# Designing an antibody Fv against a voltage-gated potassium channel

The target is a voltage-gated potassium channel from Actinomycetes, possibly just one domain of it.

Target sequence: MTDHILVIGYGDTGRSAVNSVLASQSDARLTVLDIDFLAAVEATANGVAAVVGDGRDRCALDEAAADIADRVIVAVPDDLNAFLITRAVRPLNPDTLIVVVIREPVNHAIFTSDGIVTVHKQQPPDDRQT

Starting Fv, with each chain numbered sequentially: VH: EVQLVESGGGLVQPGGSLRLSCAASGFTFSDFYMHWVRQAPGKGLEWVAVINTNSGTTAYADSVKGRFTISADTSKNTAYLQMNSLRAEDTAVYYCARNEYGSPPYFDYWGQGTLVTVSS VL: DIQMTQSPSSLSASVGDRVTITCRASQDIRSRLAWYQQKPGKAPKLLIYSASSLQSGVPSRFSGSGSGTDFTLTISSLQPEDFATYYCQQYYLHPFTFGQGTKVEIK

Co-folded model of the target and the binder:
């Protein structure tokens, strides 16, 4: 019943993803994985379990329970690192939905595997024409 | 060859202030978080504060928030702990310790510590 | 916060003895546990990380085991230089906390 959601990267994008999940699925079990100690401290202060580790590292992913996640959200700021993370997650969890927030629209092309959905990080609407 | 040298400890009255220094050598300072960990006499270890030496971002244990400030001067490879509004329960040996950026937060090197005694 | 409880609080043993120290976490910490040695008047020294990985330069008579909530540090043949207090530390979730220590005294 309770979804397990792993968010990899707890910068601006990761915080937004966590907040969106909590607003829409208040009973979801969230875990954050971030390489930065201080990002993990911030996530913990916001009531979210956080593991310090590199999302490209299989041992860190295993310790963050990536193998049982119903959804993995990749929110790191570098699209190449995001790709490498998807490559590390998939062997651990063949069936999980992987959502990747990409920074550069053209980079959607490198995320071609089944079960990967890309979302472009949108800027706030501009009131002049867009 | 890695060295962490704490200094600045001493005897201070409750409500007083003290500034500790941790001089680092033998490694690339900007590759590491710098931490303070303290040990009250006859007691165990308690984490106190951390600084990211590159970004300047910090965090503190709840017991010291608002009273202690960690900082770093990368040009001198030195971390500092400014301790204000000191209390008797702050009496401890204060160690600086390092943990490499990108690694899990266990401490591979510790300084020898500096004693802070807060006594009325 | 994750509480770390060590057993025993102290022990006396003879040179050559096999010594086992336990550390229990209040919740699952996977293998994110470190062991430190602290001799009187000295800073802690890292012995073991990731529950069982031996830090470089640490003698092979030290070993660590366990996962989840129950962990052990073993000294296979106690030497005179092993007289110290030993601490476990979890680094799974902030705040990263230490056990209260186990003092090893030589008879």
């Amino acid at each position: 019943m309770t979804d397990h959601i792993l968010v990899i990267g707890y910068g601006d994008t990761g915080r937004s993803a966590v907040n969106s999940v909590l607003a829409s699925q208040s009973d979801a079990r969230l875990t954050v994985l971030d390489i930065d100690f201080l990002a993990a401290v911030e996530a913990t202060a916001n009531g979210v379990a956080a593991v310090v580790g590199d999302g490209r590292d299989r041992c860190a992913l295993d310790e963050a329970a990536a193998d049982i996640a119903d959804r993995v959200i990749v929110a790191v700021p570098d699209d190449l690192n995001a790709f490498l993370i998807t490559r590390a997650v998939r062997p651990l969890n063949p069936d999980t939905l992987i959502v990747v927030v990409i920074r550069e629209p053209v980079n959607h092309a490198i995320f071609t595997s089944d079960g990967i959905v890309t979302v472009h990080k949108q800027q706030p609407p501009d009131d002049r024409q867009t | 060859e890695v060295q962490l040298v704490e200094s600045g400890g001493g005897l201070v009255q409750p409500g007083g202030s003290l500034r500790l220094s941790c001089a680092a050598s033998g490694f690339t300072f900007s590759d590491f978080y710098m931490h303070w960990v303290r040990q009250a006499p006859g007691k165990g270890l308690e984490w106190v504060a951390v600084i990211n030496t590159n970004s300047g971002t910090t965090a503190y244990a709840d017991s010291v928030k608002g009273r202690f400030t960690i900082s770093a001067d990368t040009s001198k490879n030195t971390a500092y702990l400014q301790m204000n509004s000191l209390r008797a329960e702050d009496t401890a040996v204060y160690y600086c310790a390092r943990n490499e950026y990108g690694s899990p937060p266990y401490f591979d090197y510790w300084g020898q510590g500096t004693l802070v005694t807060v006594s009325s | 916060d994750i509480q770390m409880t060590q057993s025993p609080s102290s022990l006396s043993a003879s040179v050559g003895d096999r010594v086992t120290i336990t550390c229990r976490a209040s919740q699952d910490i996977r293998s994110r546990l470190a062991w430190y040695q602290q001799k009187p008047g000295k800073a802690p020294k890292l012995l073991i990380y990731s529950a069982s990985s031996l830090q470089s330069g640490v003698p092979s008579r030290f070993s660590g085991s366990g996962s989840g909530t129950d962990f052990t540090l073993t000294i296979s043949s106690l030497q005179p230089e092993d007289f110290a207090t030993y601490y476990c530390q979890q680094y799974y979730l902030h705040p990263f906390t230490f056990g209260q220590g186990t003092k090893v005294e030589i008879k």

Every structure and outcome described here is a computational prediction, and none has been measured.

## Heavy-chain CDR1 and the light-chain loops

Q: What happens with heavy-chain Y to M at position 33 and light-chain L to E at position 93?

A: This mutant ranks far lower than its parent, the best design so far. In the parent, heavy-chain Y33 packs against target F37 and hydrogen-bonds to both its backbone and target D36, while light-chain L93 rests on target A49 and A50. The mutant has no reliable predicted pose. Methionine lacks tyrosine's ring and hydroxyl, and glutamate is a poor partner for alanines, so either substitution could be responsible.

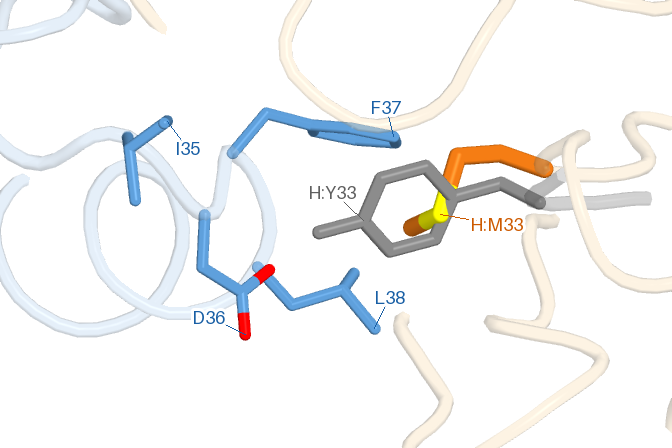
Heavy-chain Y to M at position 33 beside target I35, D36, F37 and L38, with the old side chain gray, the new one orange and target residues blue. The close-ups each come from a single predicted structure, whose polar contacts are dashed; only those that persist from model to model count as bonds in the text.

Q: What about three lysines: heavy-chain G to K at position 102, and light-chain R to K at position 32 and Y to K at position 92?

A: The combination is computed to be favorable and becomes the parent. Heavy-chain K102 packs against target I35, which glycine only grazed. Light-chain K32 keeps arginine's salt bridge to target E63 but loses its hydrogen bond to the target V52 backbone. Light-chain position 92 trades target V51 for a light touch on E63.

Packing also fades between heavy-chain Y101 and target D36, heavy-chain P105 and target V52, and light-chain L93 and target A49. Extra positive charge may suit this acidic target, though no single lysine can take the credit.

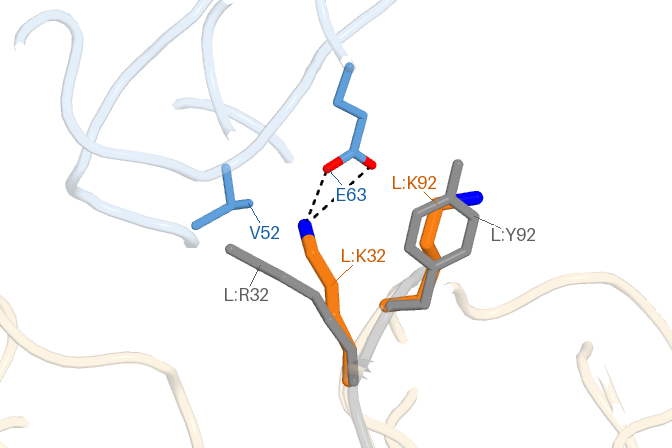
Light-chain R to K at position 32 and Y to K at position 92 near target V52 and E63, with the old binder overlaid on the new pose.

## The loops surrounding target F37

Q: How does heavy-chain Y to R at position 33 fare alongside S to T at position 103 of the same chain?

A: It is far inferior by the score. Heavy-chain Y33 was hydrogen-bonding and packing across target D36, F37 and L38, whereas S103 had no steady contact. Arginine could in principle pair with D36, but no dependable pose emerges. Losing the well-connected tyrosine seems the likelier cause.

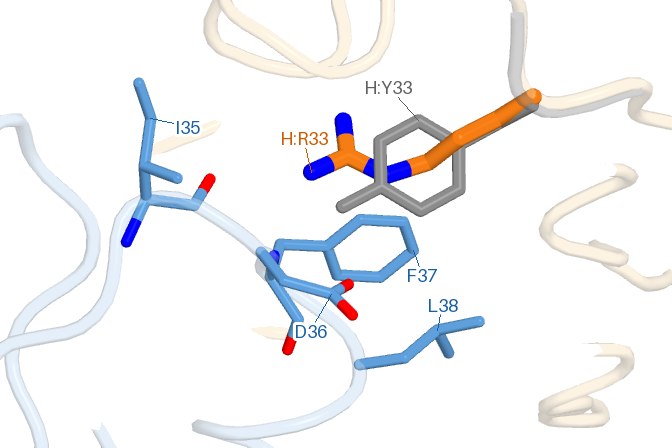
Heavy-chain Y to R at position 33 near target D36, F37 and L38, overlaid on the parent's pose.

Q: What if heavy-chain S to T at position 103 comes with P to M at position 105 instead?

A: The pair is computed to be strongly unfavorable. Neither CDR3 residue touches the target steadily in the parent, so lost contacts do not explain why the mutant's pose is uncertain. Proline restricts the backbone, and replacing it may loosen the loop.

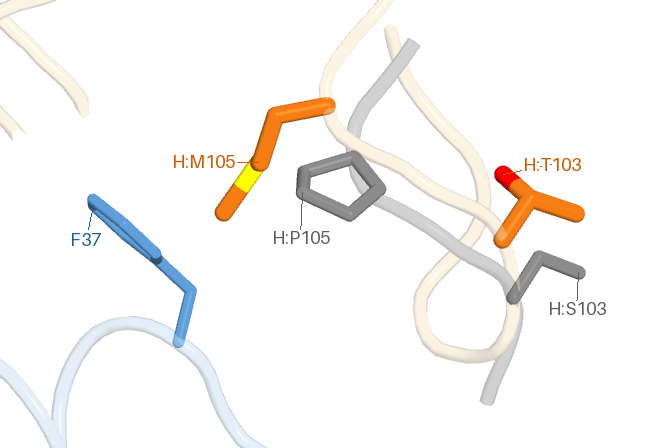
Heavy-chain P to M at position 105 and S to T at position 103, with target F37.

Q: And heavy-chain S to T at position 103 with light-chain F to W at position 96?

A: This mutant ranks higher, and both substitutions carry forward. Light-chain F96 packed against target F37, and the larger tryptophan reaches target V41 as well. Heavy-chain T103 now brushes F37, and heavy-chain N99 gains packing against it. Fuller coverage of this hydrophobic helix surface plausibly helps. Threonine is evidently tolerated, which points to its partners in the two preceding mutants.

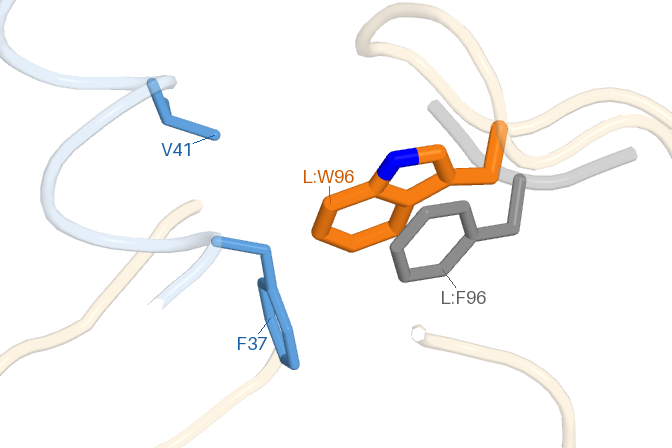
Light-chain F to W at position 96 beside target F37 and V41.

Q: What comes of heavy-chain Y to R at position 33 and Y to D at position 101, plus light-chain R to Y at position 30?

A: The result ranks far below the parent. Heavy-chain Y33 had its hydrogen bond to target D36 and its broad packing, heavy-chain Y101 only skimmed D36, and light-chain R30 lay against target E63. With no trustworthy pose, the new contacts are unknown, but position 33 had the most to lose.

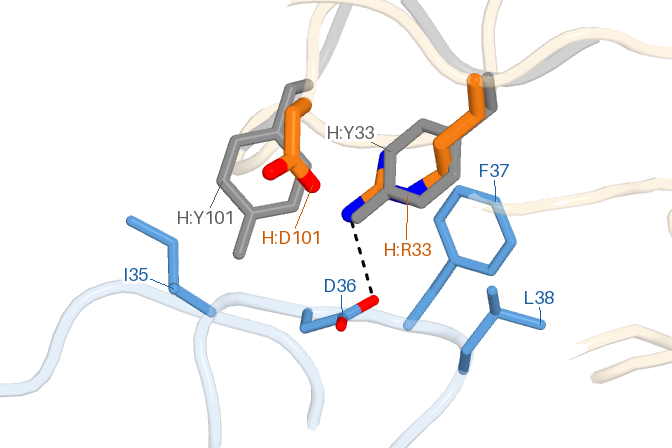
Heavy-chain Y to R at position 33 and Y to D at position 101 near target D36, F37 and L38.

Q: How about heavy-chain Y to R at position 33, with P to M at both positions 104 and 105?

A: By the score, this is far inferior. In this parent, heavy-chain P105 joins Y33 against target F37, while P104 makes no steady contact. The mutant cannot be placed with confidence, perhaps because two rings that meet F37 give way to flexible chains.

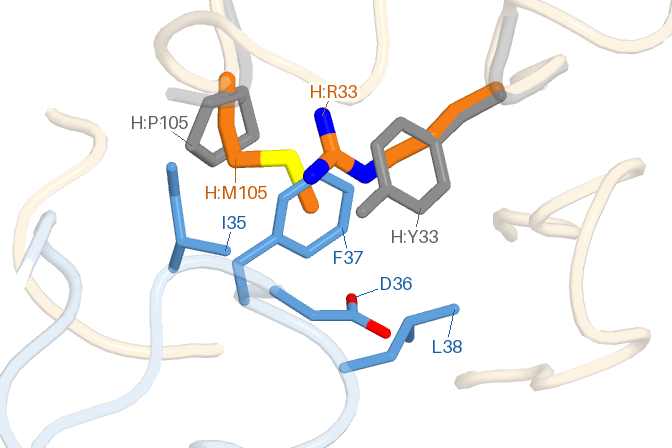
Heavy-chain Y to R at position 33 and P to M at position 105 near target D36, F37 and L38, overlaid on the parent's pose.

## The heavy chain along target I35 to L38

Q: What follows from heavy-chain T to F at position 57 and Y to W at position 101, with light-chain R to K at position 30?

A: The set is computed to be highly unfavorable. Heavy-chain F57 packs against target L38 as threonine did, and heavy-chain V50 joins it. Heavy-chain W101 leans on target D36 more than tyrosine did, and light-chain K30 turns packing with target E63 into a salt bridge. These apparent gains do not explain the drop, and they show that added contacts need not improve a design.

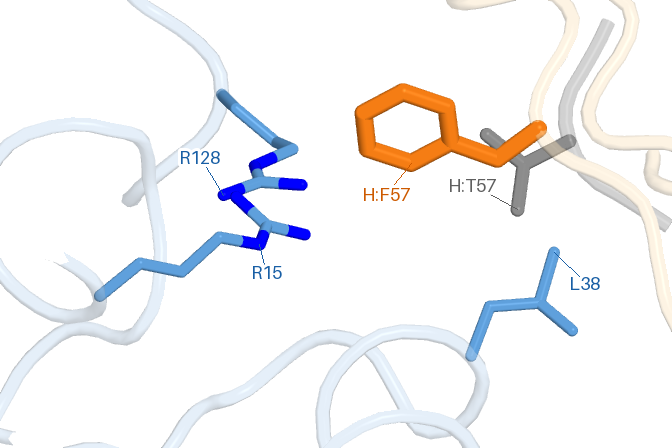
Heavy-chain T to F at position 57 among target R15, L38 and R128.

Q: What about heavy-chain E to K at position 100 and K to G at position 102, with light-chain W to F at position 96?

A: This mutant ranks lower. Heavy-chain position 100 has no steady contact either way. The other substitutions restore starting residues: heavy-chain G102 only grazes target I35, and light-chain F96 keeps target F37 but loses V41. Heavy-chain N99 also leaves F37. New hydrogen bonds from heavy-chain Y33 to the F37 backbone and N52 to target D36, plus heavy-chain Y101 packing on D36, apparently do not compensate.

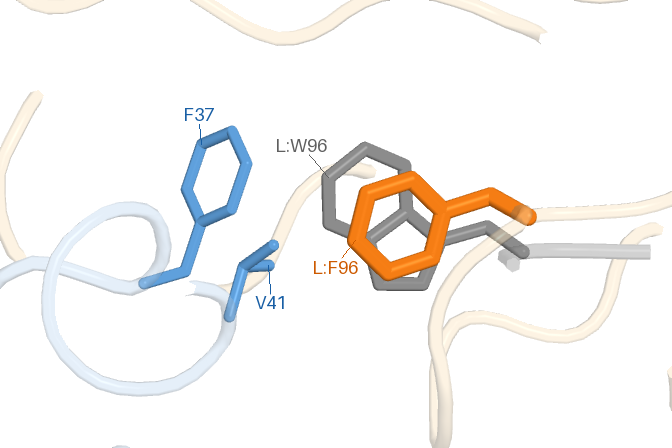
Light-chain W to F at position 96 beside target F37 and V41.

Q: How do heavy-chain Y to W at position 33, A to S at position 59 and Y to N at position 101 perform?

A: Together they are far inferior by the score, and the pose is unresolved. Heavy-chain A59 barely reached target L38 and V41, and Y101 barely reached target D36, so suspicion falls on position 33. Tryptophan is aromatic, but it is bulkier and lacks the hydroxyl that tyrosine can offer D36.

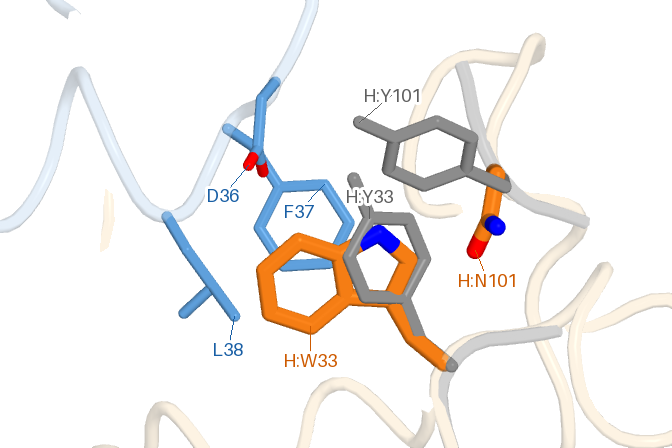
Heavy-chain Y to W at position 33 and Y to N at position 101 near target D36, F37 and L38, overlaid on the parent's pose.

Q: What happens with heavy-chain H to F at position 35, V to F at position 50 and N to Y at position 99?

A: The mutant ranks much lower. All three original residues pack against target F37, forming a pocket for its ring. No credible pose is found with the larger aromatics, which may fill the space F37 needs.

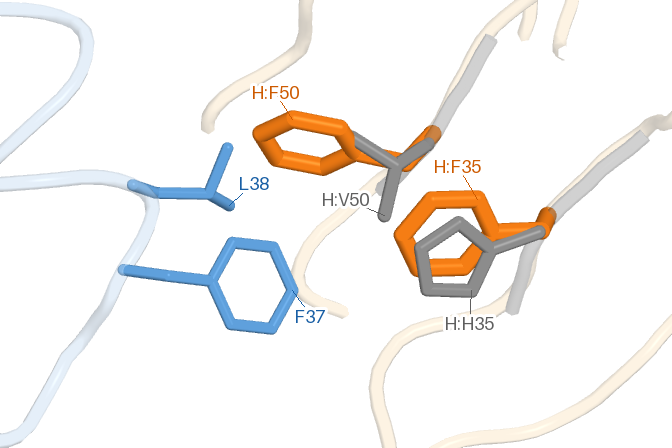
Heavy-chain V to F at position 50 and H to F at position 35 near target F37 and L38, overlaid on the parent's pose.

Q: And heavy-chain Y to R at position 33 with light-chain L to S at position 93?

A: This is computed to be very unfavorable, and its placement is unreliable. Light-chain L93 has no steady target contact in this parent. That leaves heavy-chain Y33, with its hold on target D36, F37 and L38, as the more probable loss.

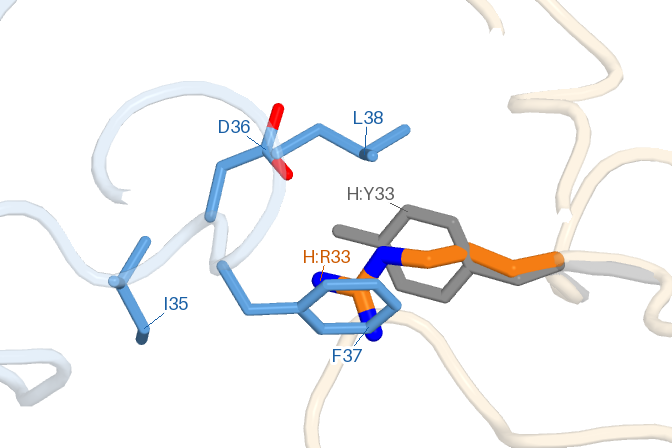
Heavy-chain Y to R at position 33 near target D36, F37 and L38, overlaid on the parent's pose.

## Heavy-chain CDR3 and the CDR1 loops

Q: What is the effect of heavy-chain Y to D at position 101 and P to M at position 104, with light-chain R to Y at position 30?

A: The mutant is superior by the score and becomes the parent. Heavy-chain D101 brushes target F37 where tyrosine brushed D36, and M104 newly grazes F37. Light-chain Y30 packs against target E63, as arginine did.

The larger changes are next door. Heavy-chain K102 now packs against D36 and forms a backbone-to-backbone hydrogen bond with F37, while T103 hydrogen-bonds to the target I35 backbone. The substitutions may work by reseating CDR3. D101 and Y30 also appeared in a low-ranking mutant with heavy-chain R33, which further implicates that arginine.

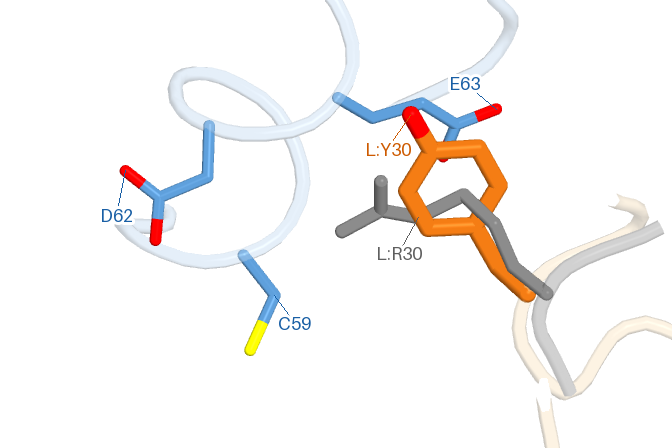
Light-chain R to Y at position 30 near target C59, D62 and E63.

Q: On this parent, what do heavy-chain Y to R at position 33 and P to M at position 105 do?

A: They rank far lower. Heavy-chain R33 replaces tyrosine's hydrogen bond to target D36 with a salt bridge and still packs against target F37 and L38. Heavy-chain M105 meets F37 as proline did. The contacts offer no clear explanation, though flexible side chains may cost more to hold in place than rings.

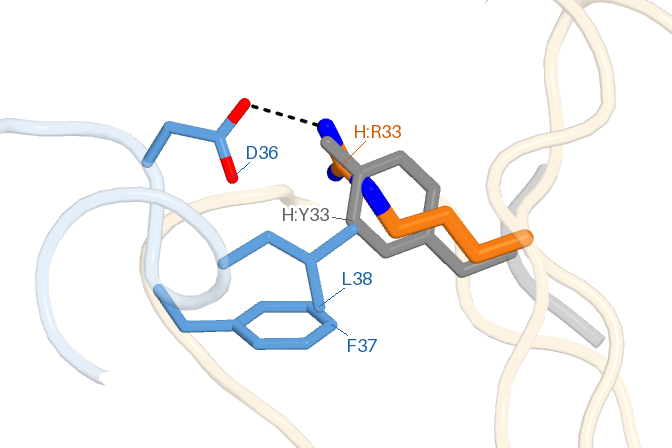
Heavy-chain Y to R at position 33 beside target D36, F37 and L38.

Q: What if heavy-chain N to D at position 54 joins Y to R at position 33 and P to M at position 105?

A: Again the mutant is far inferior to the parent by the score. Heavy-chain position 54 has no steady contact before or after, and M105 stays against target F37. R33, however, holds none of tyrosine's contacts, and heavy-chain H35, V50 and N99 all lose F37. The pocket appears to disengage.

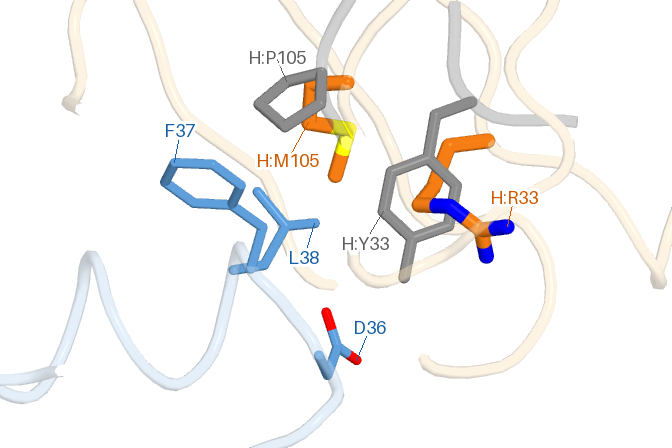
Heavy-chain Y to R at position 33 and P to M at position 105, with target D36, F37 and L38.

Q: How about heavy-chain T to N at position 103 and P to L at position 105, with light-chain Y to N at position 30?

A: These are computed to be strongly unfavorable, with no convincing pose. In the parent, heavy-chain T103 bonds to the target I35 backbone and packs against target V52, heavy-chain P105 meets target F37, and light-chain Y30 covers target E63. The asparagines offer less nonpolar surface and leucine frees the backbone, so any of them could contribute.

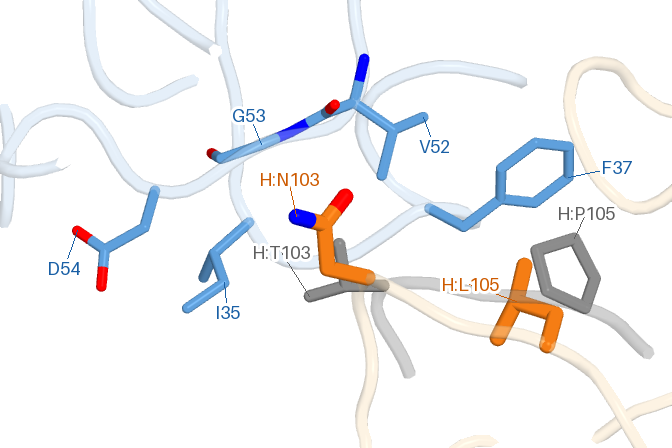
Heavy-chain T to N at position 103 and P to L at position 105 near target I35, F37 and V52.

Q: What results from heavy-chain T to S at position 103 and light-chain K to Y at position 32?

A: The pair ranks lower. Heavy-chain S103 packs against target I35 but loses threonine's backbone hydrogen bond and its packing on target V52, perhaps for want of a methyl group. Light-chain Y32 makes no steady contact, whereas lysine bonded to the V52 backbone and formed a salt bridge with target E63. Either loss could matter.

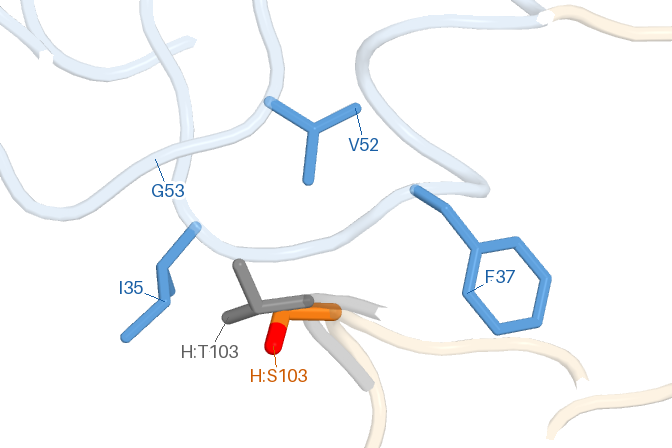
Heavy-chain T to S at position 103 near target I35, F37, V52 and G53.

## The interface as a whole

The best design carries heavy-chain D101, K102, T103 and M104 with light-chain Y30, K32, K92 and W96. It ranks far higher than the starting Fv, and its interface is predicted with confidence.

Final sequence: VH: EVQLVESGGGLVQPGGSLRLSCAASGFTFSDFYMHWVRQAPGKGLEWVAVINTNSGTTAYADSVKGRFTISADTSKNTAYLQMNSLRAEDTAVYYCARNEDKTMPYFDYWGQGTLVTVSS VL: DIQMTQSPSSLSASVGDRVTITCRASQDIYSKLAWYQQKPGKAPKLLIYSASSLQSGVPSRFSGSGSGTDFTLTISSLQPEDFATYYCQQYKLHPWTFGQGTKVEIK

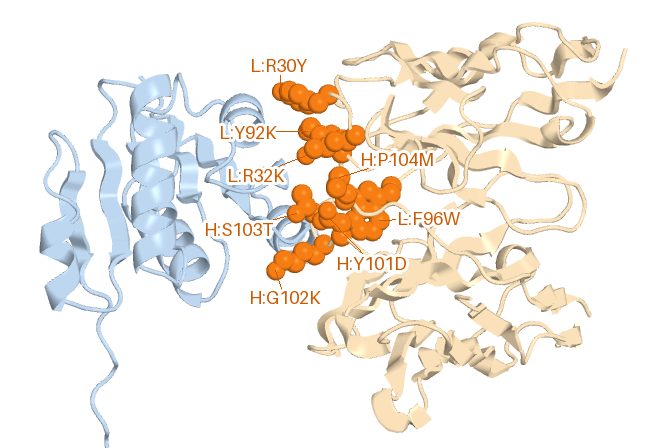
The final complex, with the target pale blue, the binder pale orange and side chains that differ from the start as orange spheres.

The predictions favor a snug pocket for target F37, lined by heavy-chain Y33, H35, V50, N99 and P105 and light-chain W96. Heavy-chain Y33 also supplies a hydrogen bond to target D36 and joins heavy-chain T57 against target L38, while light-chain H94 and W96 cover target V41.

In heavy-chain CDR3, they favor K102 and T103, which hydrogen-bond to the target backbone at F37 and I35, with threonine also packing against V52. Around target E63, they favor positive charge from light-chain K32 and K92, with light-chain Y30 alongside.

They disfavor replacing heavy-chain Y33 or P105, crowding the F37 pocket with aromatics, and giving up the contacts of heavy-chain T103 and light-chain K32. Since every mutant combines substitutions, these position-by-position preferences remain inferences.